# Mutating a helical minibinder against SdpR

SdpR is a bacterial transcriptional repressor. The site considered here is largely helical, with aromatic and aliphatic side chains bordered by charged ones. The binder was a three-helix protein of 77 residues.

Target sequence, possibly one domain of the protein: MGDQLSQTFAALADPTRRAMLARLAEGRANVSELAEPFLDRMSLPAVTKHVQVLERAGLVVKTREAQRRPCELNPEAFERIDAWMAIYRAQMEESLDRLDAYLKSKQGSKNKRGPKSVEAPSSMPKPAKKKKKTQPKREQDGRKK

Starting binder: SEKLTVRRRILMIAWFAFLSQSGSNPSKETIKSFLDFVESMEKEVSKFSPESEEAKELLRLARFMKSQAEERLEAAQ

Computed backbone of the complex, before any changes:
Amino acid sequence: MGDQLSQTFAALADPTRRAMLARLAEGRANVSELAEPFLDRMSLPAVTKHVQVLERAGLVVKTREAQRRPCELNPEAFERIDAWMAIYRAQMEESLDRLDAYLKSKQGSKNKRGPKSVEAPSSMPKPAKKKKKTQPKREQDGRKK
Amino acid sequence: SEKLTVRRRILMIAWFAFLSQSGSNPSKETIKSFLDFVESMEKEVSKFSPESEEAKELLRLARFMKSQAEERLEAAQ
């Protein structure tokens, strides 16, 4: 769990990769379409490398359409990450409610330190050898007669 | 909506990446890049119906993230 999350967070520490994901949230796109906003400052192969990082993190998959093979978001990866974040999200929702109440009572623009800051969880994953590829040998005696 | 759920998930992951990237001392450039991303996301979410509860919730989440990042930008001056 931790090493996979670390790869995901590292993949989104880059602003180019964040922009690519935001574009894919609108729909599928091939690499040429993803590259268009960046061609003034990076080559198409460099964009392809960013896409490969997103694929290795499991956030993006390539479809098997024709020869263009557009990229799309991998919903299963986001669901797993969402589950991990659920505890933290409950804390954020509480802070959002306090911020909304604070802003209504103060009419904004005042110096406000409404809800207290939220920090990264101290159990944030560390890079380590993460492969415990346990084959699912369900040790329920599958020996039928 | 599916599109709003996906945008919320991307925003949340970007938020955690931002929090983990520089500990408690991100660079001004990192903070501004994150703020730009959140604002871009707000523009896309604002294209949905103003009555959408899902869109309202996502905009509230974005507002919270901007407030937290702006606090860090102040400290980085």
């Amino acid at each position: 769990m931790g090493d996979q999350l670390s790869q995901t967070f590292a993949a989104l520490a880059d602003p180019t990769r964040r922009a690519m994901l935001a574009r894919l949230a609108e729909g599928r796109a091939n690499v040429s379409e993803l590259a268009e906003p960046f061609l003034d400052r990076m080559s198409l192969p460099a964009v392809t490398k960013h896409v490969q990082v997103l694929e290795r993190a499991g956030l993006v998959v390539k479809t098997r359409e024709a020869q263009r093979r557009p990229c799309e978001l991998n919903p299963e990866a986001f669901e797993r990450i969402d589950a991990w974040m659920a505890i933290y999200r409950a804390q954020m929702e509480e802070s959002l409610d306090r911020l909304d109440a604070y802003l209504k009572s103060k009419q904004g623009s005042k110096n406000k330190r409404g809800p207290k800051s939220v920090e990264a969880p101290s159990s944030m994953p560390k890079p380590a050898k993460k492969k415990k590829k346990t084959q699912p040998k369900r040790e329920q005696d599958g020996r039928k007669k | 909506s599916e599109k709003l759920t996906v945008r919320r998930r991307i925003l949340m992951i970007a938020w955690f990446a931002f929090l983990s990237q520089s500990g408690s001392n991100p660079s001004k450039e990192t903070i501004k890049s994150f703020l730009d991303f959140v604002e871009s996301m707000e523009k896309e979410v604002s294209k949905f119906s103003p009555e959408s509860e899902e869109a309202k919730e996502l905009l509230r989440l974005a507002r919270f993230m901007k407030s937290q990042a702006e606090e860090r930008l102040e400290a980085a001056q």

All structures and binding outcomes were predicted, and none was checked by experiment. Each mutant was made from, and compared with, the best design up to that point, called the working design.

## The first helix and its neighbours

The mutant combining M12Y, Q21M and S33W performed about the same in silico and was not kept. Binder M12 had lain against target M85, R89 and M92, whereas tyrosine reached only M85. In a shifted pose, binder M21 moved from target A13 to F9, and binder W33 traded a hydrogen bond to target R18 for contact with F9 and A13. Gains and losses may have cancelled.

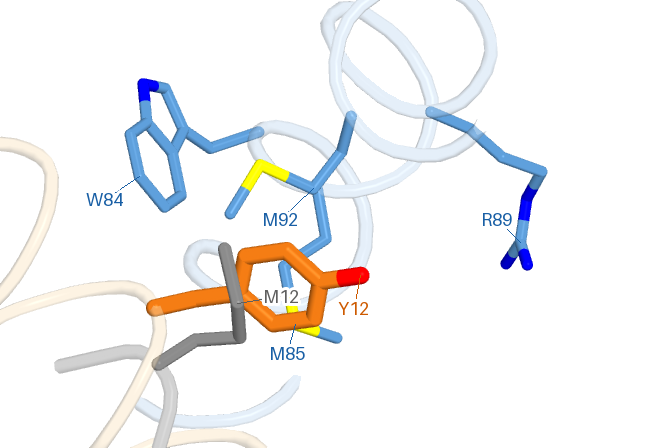
M12Y near target M85, R89 and M92, with the old side chain gray, the new one orange and the target's residues blue. Only one of the repeated predictions is pictured each time, with dashes for its possible hydrogen bonds; the text goes by what most predictions agree on, which may be fewer bonds.

W15P gave a predicted loss. The tryptophan, in the binder's first helix, had rested on target M92, and the mutant could not be placed with confidence. Proline lacks both the broad ring and the backbone NH that a helix uses for hydrogen bonding, so packing and helix shape probably suffered together.

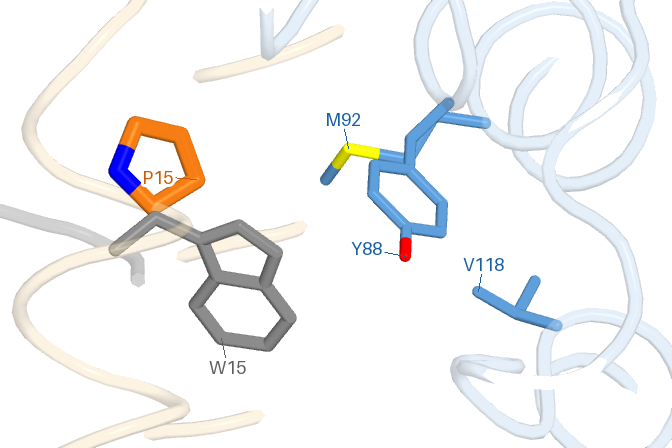
W15P beside target Y88, M92 and V118.

With L19I, Q21L and F37K, the modelled interface deteriorated. The original side chains had touched target A120, A13 and R18, respectively, and no reliable pose remained. Lysine in the second helix may have been repelled by target R18, although the three mutations were not separated.

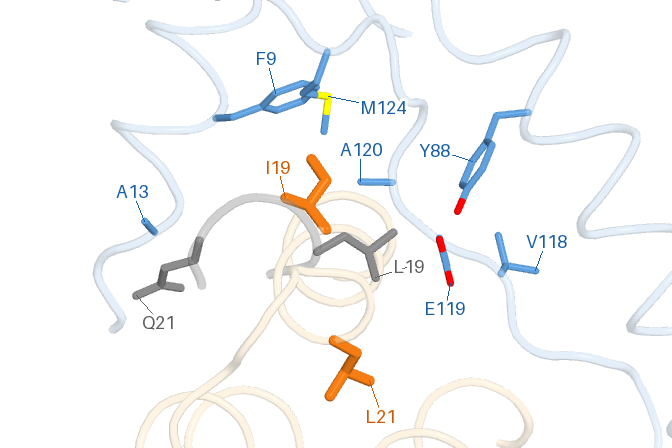
L19I and Q21L, laid onto the earlier pose, near target F9, A13 and A120.

## Charged borders and the central helix

S24D, E44R and A62G together produced a predicted gain, and this mutant became the working design. Binder E44, in the second helix, had sat near target E26, placing like charges together. Arginine formed a salt bridge there, and binder M41 gained contact with target A22. Positions 24 and 62 made no steady contact before or after, so the charge reversal was the likeliest cause, though it was not isolated.

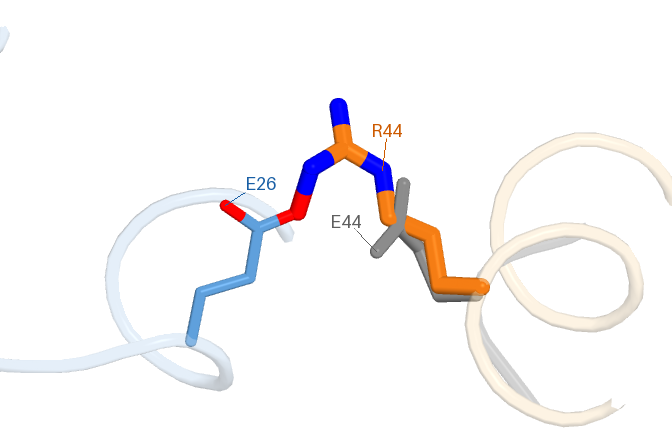
E44R opposite target E26, with the old binder laid onto the new pose.

The single mutant R8P outperformed the working design in silico and replaced it. Binder R8 had been close to the positive target R89. Proline made no steady contact, but binder E2 now formed a salt bridge and a backbone hydrogen bond with R89, and binder L4 settled against it. Relief of repulsion in this pose may have outweighed both the usual cost of proline in a helix and the loss of the salt bridge from binder R7 to target E26.

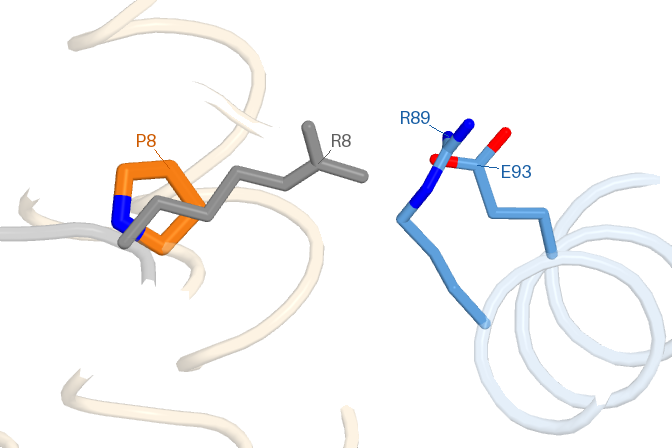
R8P near target R89 and E93.

R9H, M65F and E70L brought a large predicted loss, with no dependable pose. Binder R9 had lain on target F78 and formed a salt bridge with D82, and the shorter, mostly neutral histidine might have reached them poorly. In the third helix, M65 had only grazed target M92 and E70 had no steady partner, but their replacements could also have contributed.

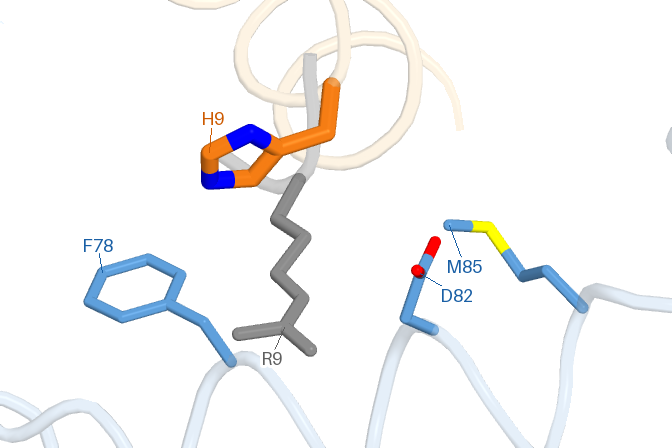
R9H facing target F78, D82 and M85.

The mutant carrying F16Q and R44E was expected to be a much weaker binder. Binder F16 had nestled against the aromatic target residues F9 and W84, a poor setting for a polar amide, and R44E put a negative charge back opposite target E26. Either could explain why no convincing complex emerged.

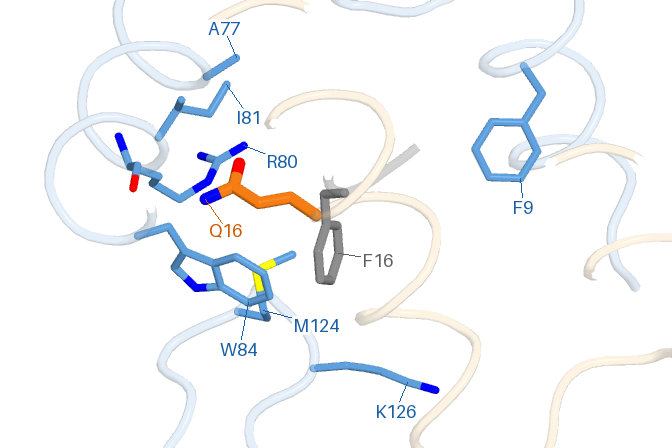
F16Q near target F9, I81 and W84.

After R7A, E57R and R60V, the modelled interface deteriorated sharply, leaving the pose uncertain. Binder R60, in the third helix, had paired with target E93, D97 and D100 while lying on L96, and valine could offer neither its charge nor its reach. Binder R7 had touched target A25, and E57 had only brushed target R89. Losing R60 was a plausible cause, but an unproven one.

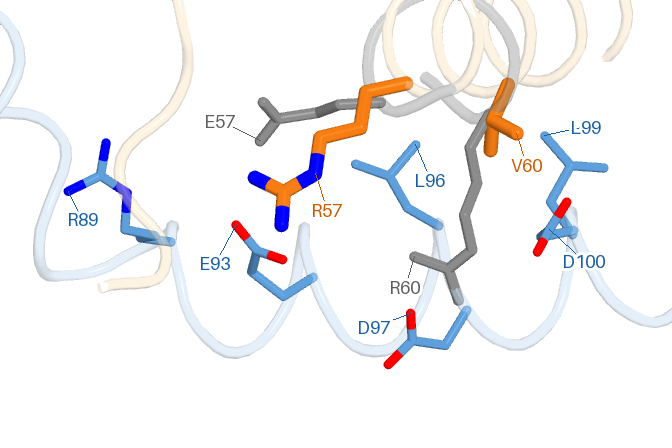
R60V and E57R near target R89, E93, L96, D97 and D100.

R9Q, Q68K and E74A underperformed by a wide margin in silico, and the mutant had no trustworthy pose. Of these binder positions, only 9 had steady contacts, with target F78 and D82. Glutamine gives up the charge but can still donate a hydrogen bond, so the contacts did not settle which mutation was responsible.

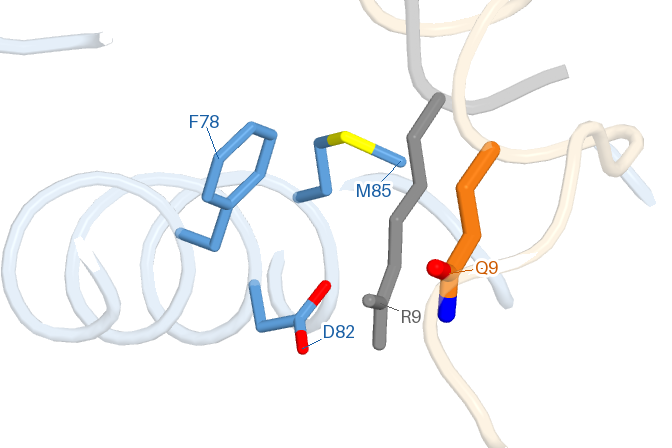
R9Q beside target F78, D82 and M85.

Combining R7M, R9Q and I13H also led to a large predicted loss. Binder R7 and R9 had contacted target A25 and the F78–D82 patch, while I13 had sat among target T8, F9, L12, F78 and I81. The complex could no longer be modelled reliably. A polar histidine in that mostly hydrophobic pocket was the most plausible culprit.

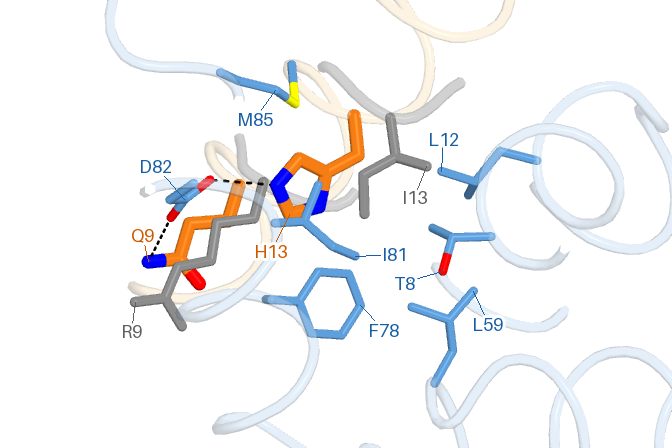
I13H and R9Q among target T8, L12, F78, I81 and D82.

## The flanking helices and the hydrophobic centre

For L19F, E57V and M65Y, the prediction was a much weaker binder with no well-defined pose. Binder L19 had by then no steady contact, and E57 and M65 had only skimmed target R89 and M92. The contacts did not explain the result, though the larger rings may have crowded the binder's own helices.

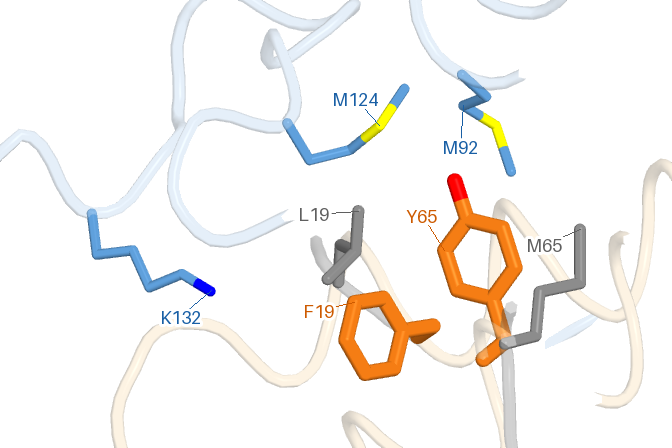
M65Y and L19F, laid onto the earlier pose, near target M92 and M124.

S33D alone underperformed in silico. The serine, in the binder's second helix, had made a hydrogen bond to target R18. Aspartate might seem a natural partner for arginine, but it lay against target P15 instead, and the salt bridge from binder E2 to target R89 also disappeared. An opposite charge nearby did not guarantee a pairing.

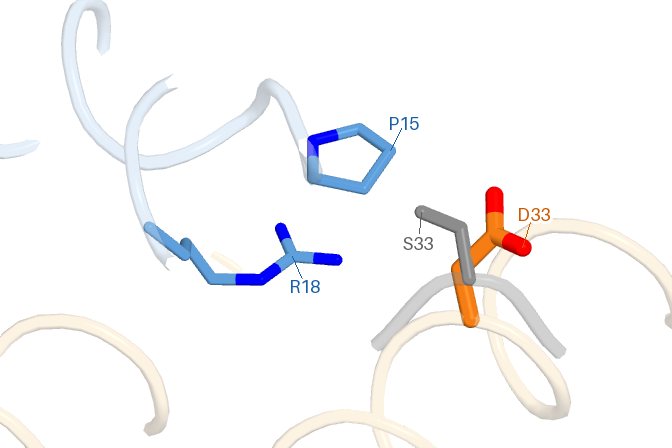
S33D beside target P15 and R18.

F64I with E70W caused a steep predicted loss. Isoleucine in the third helix still touched target M92 and L96, as phenylalanine had, and position 70 remained without a steady partner. However, the pose shifted, and binder E2, R7 and M41 lost their interactions with target R89, A25 and A22. The smaller, branched side chain may have seated the helix differently, but an effect of the tryptophan could not be excluded.

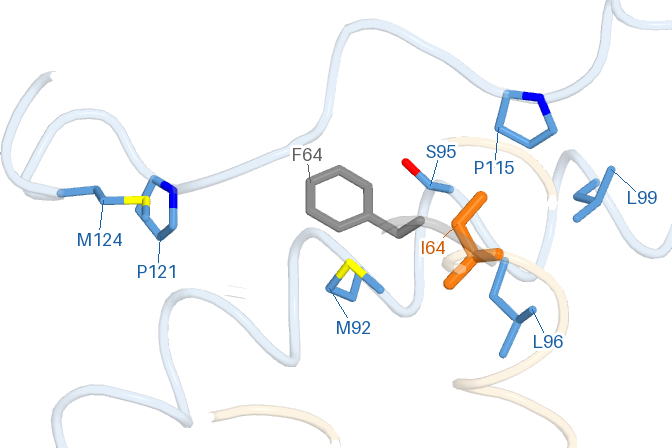
F64I against target M92, S95, L96 and L99.

The modelled interface deteriorated badly with S1Y and F16V, and the binder's placement became unreliable. Binder S1 had made only glancing contact with target R89, whereas F16 had lain against target F9 and W84. Valine is hydrophobic but short, so this result and the F16Q mutant together suggested a need for a large nonpolar side chain.

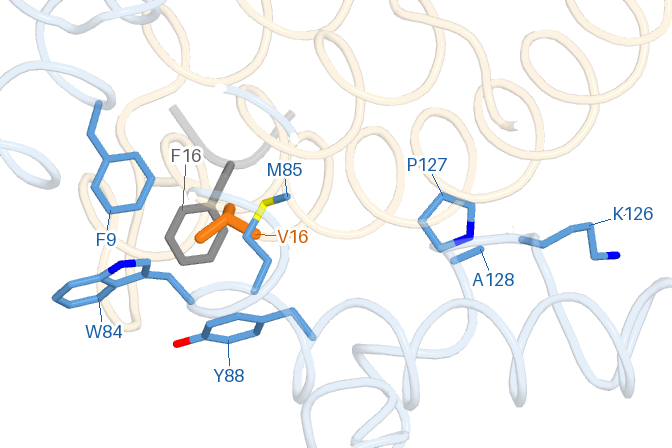
F16V near target F9, W84, M85 and Y88.

The mutant with I13Y and F64E was expected to bind far more weakly and yielded no credible pose. Tyrosine brought a rigid ring and a hydroxyl to the pocket around target L12, F78 and I81. Glutamate put a charge where binder F64 had covered target M92 and L96. Either mismatch might have sufficed.

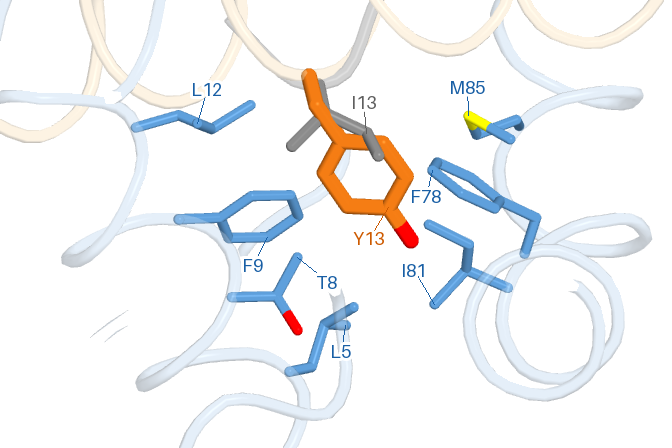
I13Y, laid onto the earlier pose, among target F9, L12, F78, I81 and M85.

E2Q, S33D and Q68T resulted in a large predicted loss, again without a secure pose. E2Q removed the charge that had paired with target R89, and S33D, unfavourable by itself, replaced the partner of target R18. Binder Q68 had no steady contact. The first two mutations may have compounded each other.

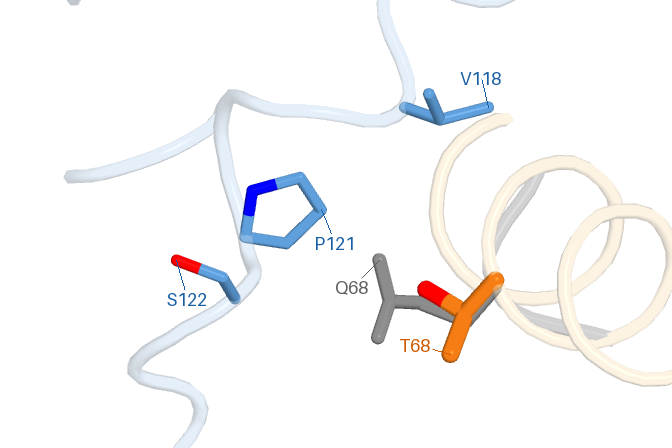
Q68T, laid onto the earlier pose, near target V118, P121 and S122.

## The surface around target F78

With V6L and R7M, the modelled interface improved, and both were carried forward. Binder V6 had touched target A25, while the longer leucine reached target L73 and F78. Methionine kept the contact that R7 had made with target A25. As the pose shifted, binder K3 engaged target E72 and L73, and binder E2 and L4 left target R89. Better hydrophobic packing probably compensated, and the earlier loss involving R7M evidently did not rule out that mutation.

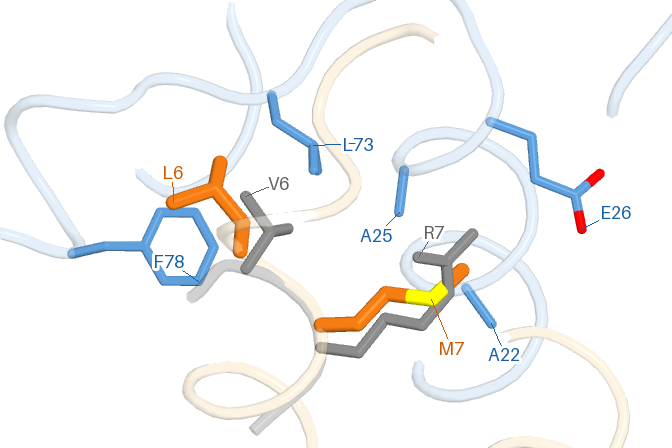
V6L and R7M near target A25, E26, L73 and F78.

The mutant combining P8R, R9Q and I13M was expected to be a stronger binder and became the working design. The restored binder R8 formed a salt bridge with target D82, although it was again near R89. Binder Q9 stayed on target F78 and replaced its predecessor's salt bridge to D82 with a hydrogen bond. Binder M13 kept target L12, F78, I81 and M85 but gave up T8 and F9, and binder K3 moved to target E26.

R9Q had appeared in two heavy predicted losses, both with proline at position 8. Here R8 may have taken over the charge pairing, while flexible methionine kept the pocket nonpolar. No single mutation could be credited.

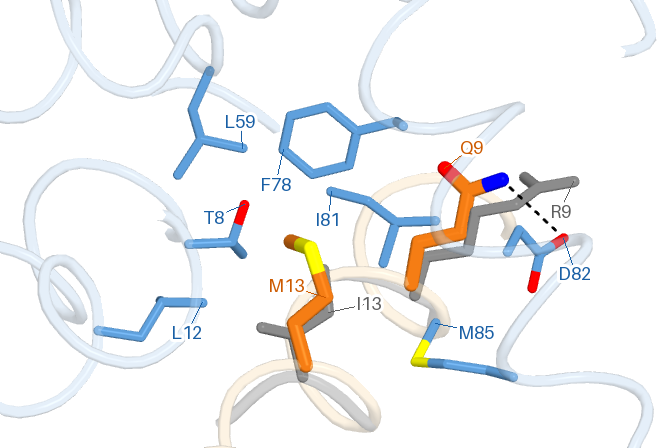
I13M and R9Q among target L12, F78, I81, D82 and M85.

Q9R, F64D and E71M underperformed severely in silico and were discarded. Arginine regained its salt bridge with target D82, and position 71 exchanged a hydrogen bond to target S117 for contact with L99. Binder F64 had covered target M92, S95, L96 and V118, whereas aspartate touched only L96. Given the other mutants at position 64, losing the ring was the likeliest cause.

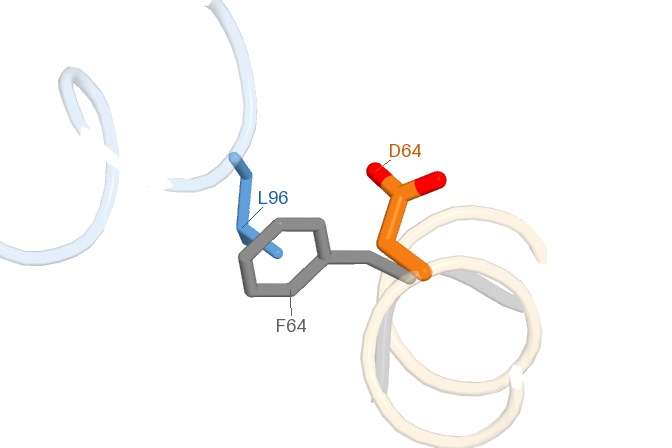
F64D next to target L96, with the old binder laid onto the new pose.

## What the target asks of a binder

The best design carried V6L, R7M, R9Q, I13M, S24D, E44R and A62G, with position 8 back at arginine. It had a confidently modelled interface and showed a large predicted gain over the start.

Final binder: SEKLTLMRQILMMAWFAFLSQSGDNPSKETIKSFLDFVESMEKRVSKFSPESEEAKELLRLGRFMKSQAEERLEAAQ

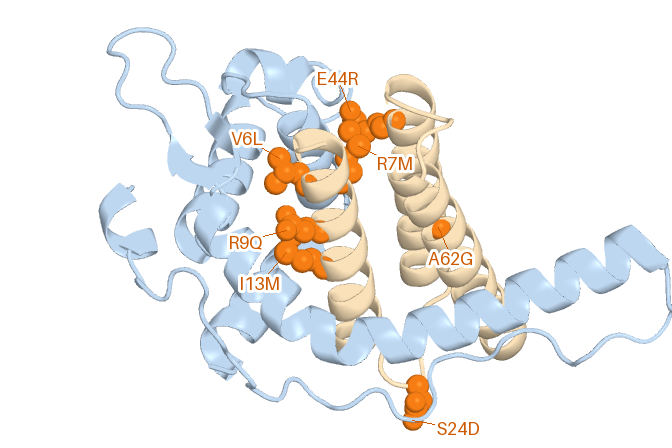
The final complex, with the target pale blue, the binder pale orange and side chains that differ from the start as orange spheres.

The predictions favoured a hydrophobic first helix, with leucine at binder position 6 against target L73 and F78, isoleucine or methionine at 13 in the pocket around target L12 and I81, and phenylalanine at 16 against target F9 and W84. Binder W15 on target M92 and binder F64 on target M92 and L96 extended that surface.

At the borders, they favoured arginines opposite acidic residues: binder 44 for target E26, binder 60 for target D97 and D100, and binder 8 or 9 for target D82. Glutamine served at 9 when arginine occupied 8.

The clearest mutations to avoid, each tested alone, were W15P and S33D. Evidence from combined mutations also argued against histidine or tyrosine at binder position 13, smaller or polar side chains at 16 and 64, and a negative charge facing target E26.